Substitutions in a minibinder against a Lewinellaceae DUF6794 domain-containing protein

Target sequence: MKKYTTLLSLAMLMATGLSAQQLGKPAETESEFDKAYAWRIRQENLDGVYIPKDLTEAFLELNRLTEKSSREKYRNAPEEEATHRLFFSLGRWITTNWSFYEGSRLSEFLRKLGLHHPDDMALFIMITWHRSLNQSPLEVKNLVDSLEAKRKEELKEYLERGTLLKEETRPKEKNQRERE

Starting binder sequence: MFYSESDYTAKGYAEFEERLKGMTPNEAIVAFFEIEMEIDFDDPDGDAFLVALKSLLRDHLERNR

The site on the DUF6794 protein was mostly helical, running from target L65 to N97. It combined hydrophobic residues such as Y74, L86, F88, L90 and W93 with the basic K73, R85 and R92. The 65-residue binder met it with helix 2, helix 3 and the loop between them. All structures, and all gains, losses and ties in binding, were computed rather than measured. Each mutant was made from, and compared with, the best design so far, called the incumbent.

The first mutant was V30I, in helix 2, where valine grazed target W93. For this binder, V30I was predicted to be binding-neutral, and valine stayed. Isoleucine lay against target L65 and W93, while binder N26 moved its hydrogen bond from target W93 to N97. The position seemed to tolerate an extra carbon without profiting from it.

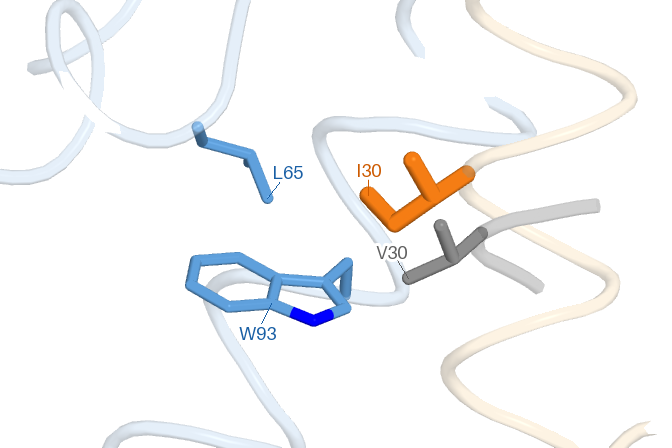
V30I beside target L65 and W93, with the old side chain in gray, the new one in orange and target residues in blue. Only one of the repeated predictions is pictured each time, with dashes for its possible hydrogen bonds; the text counts only contacts that most of the models share.

E38Q changed a helix 2 glutamate that lightly touched target K73. Applied to this binder, it yielded a tighter predicted binder and became the incumbent. The backbone of Q38 hydrogen-bonded to K73, although binder N26 lost its bond to target W93 and binder F33 left target L86. The glutamate had made no salt bridge with the lysine, so a neutral amide may have been easier to accommodate.

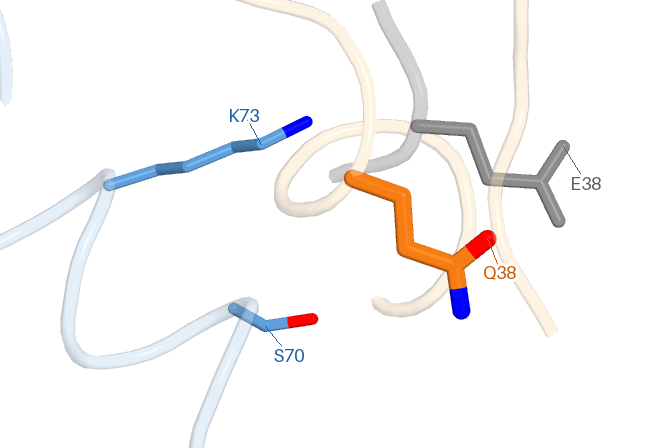
E38Q with target S70 and K73.

Q38L replaced that glutamine, whose backbone bonded to target K73. Once it was introduced, the binder became weaker in the prediction, so Q38 stayed. The backbone bond survived and binder F33 regained target L86, but binder D47 lost its salt bridge to target R85. A greasy side chain may have suited this polar spot poorly.

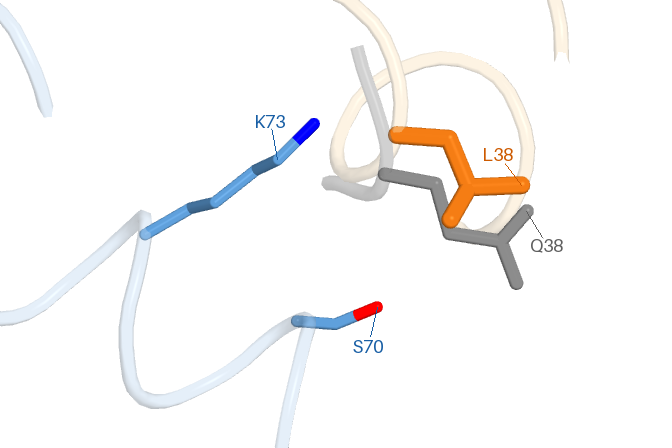
Q38L with target S70 and K73.

L50S altered a helix 3 leucine that brushed target R85. Predicted binding after L50S was weaker, and leucine was retained. Serine brushed R85 too, so the contacts did not explain the loss. Leucine may have helped support the binder's own helices.

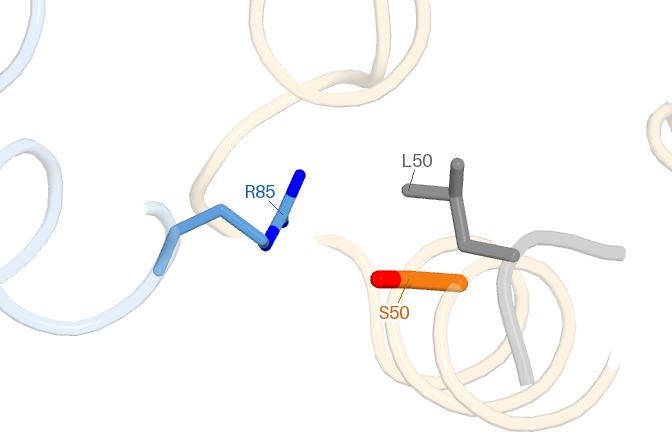
L50S near target R85.

M37I/R58Y changed both contacting helices. Binder M37 lay against target T66, S70, Y74 and L86, and binder R58 touched target E180 and hydrogen-bonded to its backbone. The pair appeared unfavorable to predicted binding and was dropped. I37 traded T66 for K73, and Y58 bonded to target R92 instead of E180. Binder N26 and F33 gained packing with target N97 and L86, respectively. Branched isoleucine may have fitted less well than flexible methionine, but neither substitution was tested alone.

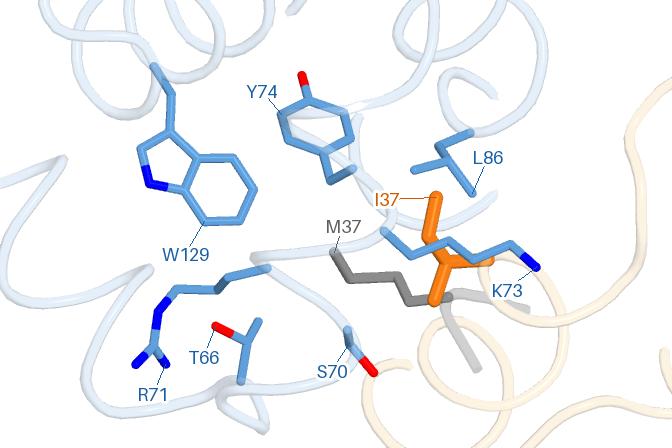
M37I among target T66, S70, K73, Y74 and L86.

D40W replaced a loop aspartate that formed a salt bridge with target K73 and a backbone hydrogen bond to target R85. It was predicted to hinder binding and was discarded. Tryptophan only rested against K73, and the backbone bonds to R85 from binder positions 36, 39 and 40 all disappeared. Binder E34 also came near the like-charged target E67. The bulky ring probably distorted the loop as well as removing a charge pair.

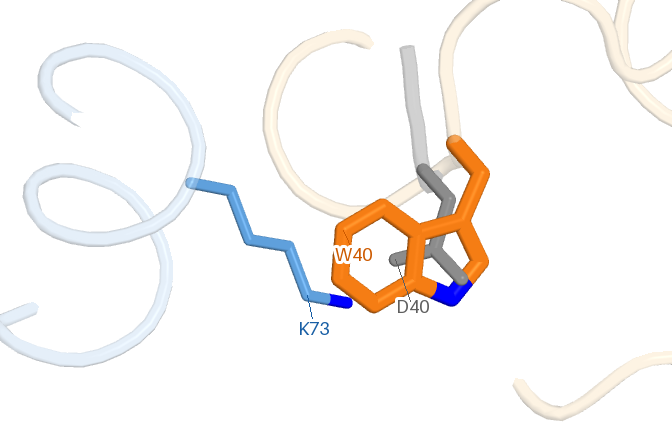
D40W beside target K73.

Q38M returned to the glutamine whose backbone bonded to target K73. It yielded a looser binder in the model, and Q38 stayed. Methionine preserved the backbone bond, as leucine had, so that bond could not explain glutamine's advantage. The position seemed to prefer a side chain that was polar but uncharged.

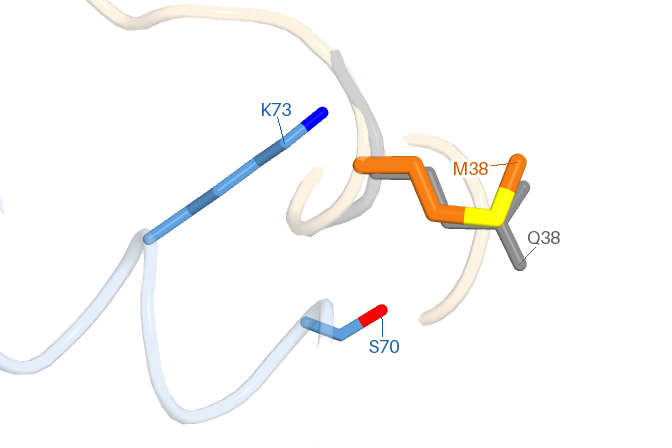
Q38M with target S70 and K73.

F33M changed a helix 2 phenylalanine that sat against target T66 and L90. With it, the binder became tighter by computation, and the mutant took over as incumbent. Methionine reached target L65, S89 and L90, and binder L61 gained contact with target R92. A flexible chain probably fitted this largely hydrophobic patch better than a rigid ring.

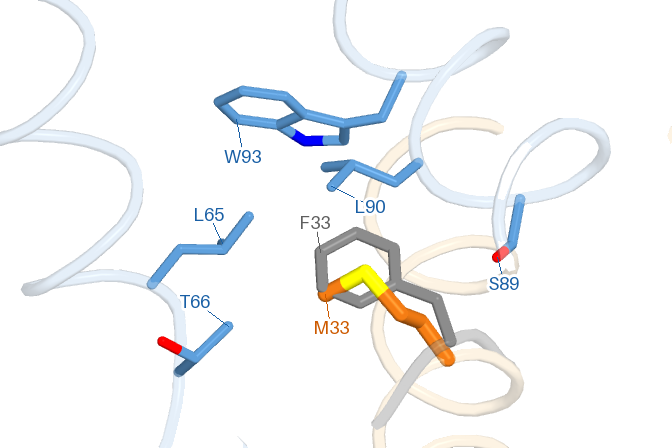
F33M among target L65, T66, S89, L90 and W93.

N26E replaced a helix 2 asparagine that leaned on target W93 and hydrogen-bonded to target N97. Modelled binding after N26E was weaker, so asparagine was kept. Glutamate still touched W93 but bonded to it in place of N97, and binder L61 lost target R92. Placing a charge beside the indole, with no salt bridge to compensate, may have been costly.

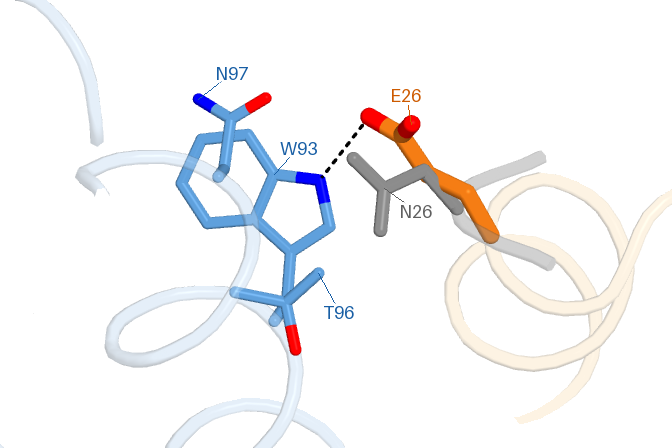
N26E near target W93, T96 and N97.

E36D shortened a helix 2 glutamate that lay along target R85 and L86, bonding to R85 through its backbone and also to target S89. It proved strongly unfavorable to predicted binding and was rejected. The mutant could not be placed reliably on the target, leaving no new contacts to interpret. Since the charge was unchanged, glutamate's reach, and perhaps its greater helix propensity, likely mattered.

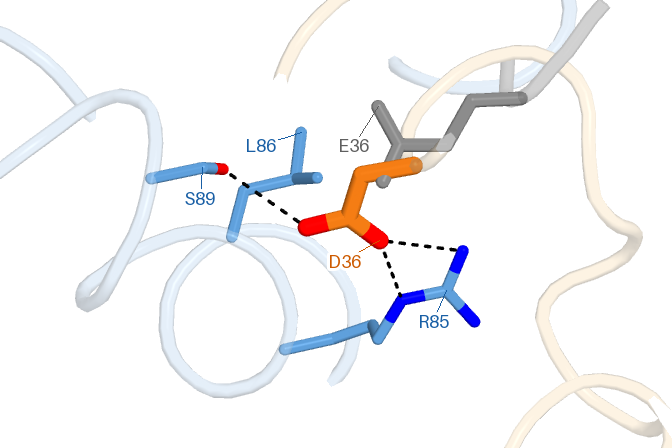
E36D with target R85, L86 and S89.

L50F/R65E combined substitutions at binder L50, which skimmed target R85, and the binder's terminal R65, which lay near the like-charged target R92. The pair was predicted to hinder binding, and the incumbent stood. Neither new residue held a lasting contact, and binder E36 and I39 lost their backbone bonds to R85. Any relief of charge repulsion may have been outweighed by phenylalanine disturbing the R85 region, though the two effects were not separated.

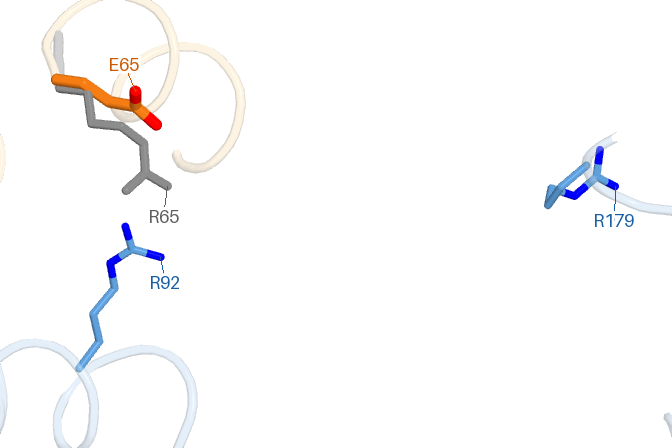
R65E near target R92 and R179.

R58H changed a helix 3 arginine that, in this incumbent, had no persistent target partner. It yielded a binder predicted to be equivalent and was not adopted. Histidine found no partner either, while binder L50 gained target R85 and binder L61 lost target R92. Arginine was apparently contributing little here.

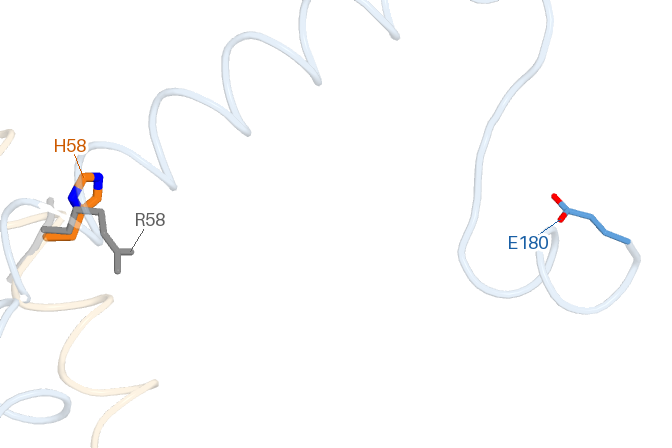
R58H with target E180.

F32L replaced a helix 2 phenylalanine resting on target S89. The binder became neither tighter nor weaker in the prediction, and F32 remained. Leucine only grazed target F88. Binder L50 gained target R85, while binder N26 lost target N97 and binder M33 lost S89. The aromatic ring seemed dispensable when another hydrophobic residue took its place.

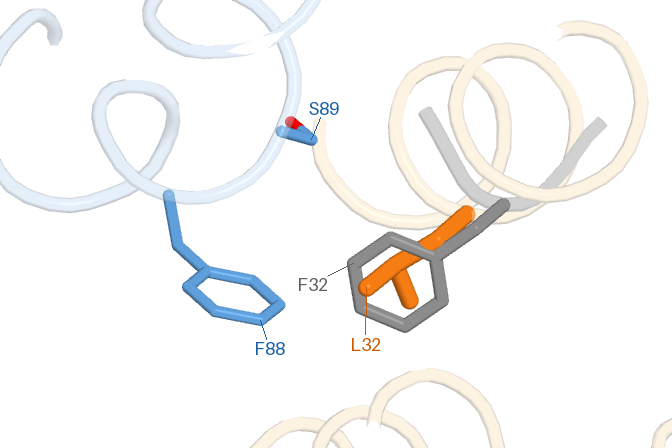
F32L near target F88 and S89.

E62K reversed the charge of a helix 3 residue with no regular target contact. Computed binding afterward was about the same, and glutamate stayed. Lysine also made no lasting contact, which suggested that the position lay outside the working interface.

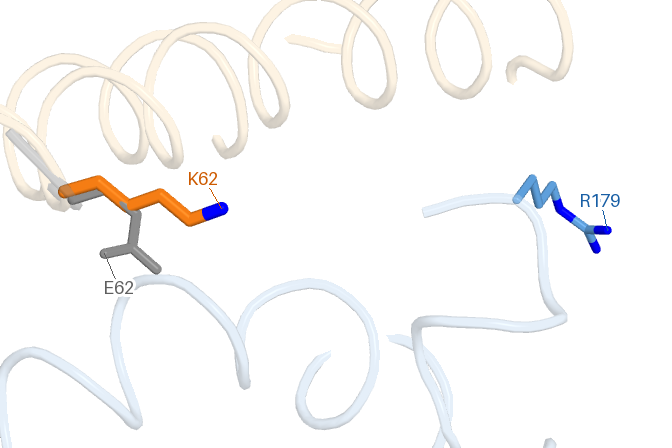
E62K with target R179.

Y13A/R58I changed binder Y13 in helix 1 and R58 in helix 3, neither of which consistently touched the target. The pair appeared favorable to predicted binding and became the incumbent. A13 stayed clear of the target, while I58 settled against target F88 and binder L50 against target R85. Hydrophobic contact with F88 was a plausible cause, but an indirect effect of Y13A could not be excluded.

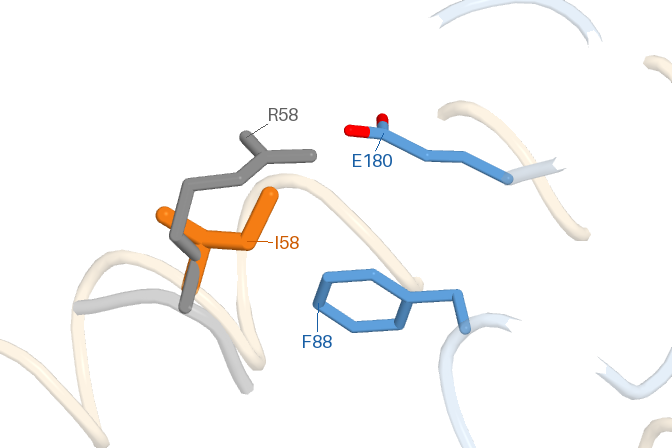
R58I with target F88 and E180.

The best design overall carried Y13A/F33M/E38Q/R58I. It had a confidently modelled interface and was predicted to bind far better than the starting binder.

Final binder sequence: MFYSESDYTAKGAAEFEERLKGMTPNEAIVAFMEIEMQIDFDDPDGDAFLVALKSLLIDHLERNR

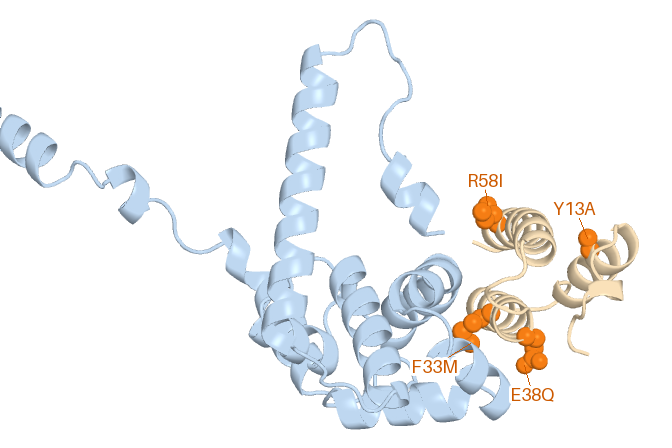
The final complex, with the target in pale blue, the binder in pale orange and side chains that differ from the start as orange spheres.

The predictions favored a binder built around target R85, with backbone hydrogen bonds from binder E36, I39 and D40, a salt bridge from D47 and packing from F41 and L50. Position 36 needed glutamate's length, and position 40 favored a small acid paired with target K73. Position 38 did best with glutamine, which in the final model also hydrogen-bonded to target S70.

Around this polar center, the predictions favored flexible methionines at binder positions 33 and 37 against the surface formed by target L65, Y74, L86 and L90. They also favored isoleucine at 58 against target F88, although positions 37 and 58 rested on evidence from paired substitutions. Binder positions 30, 32 and 62 tolerated the replacements tried. The changes to avoid were shortening E36, a bulky aromatic at 40, hydrophobic residues at 38, glutamate at 26, and serine or possibly phenylalanine at 50.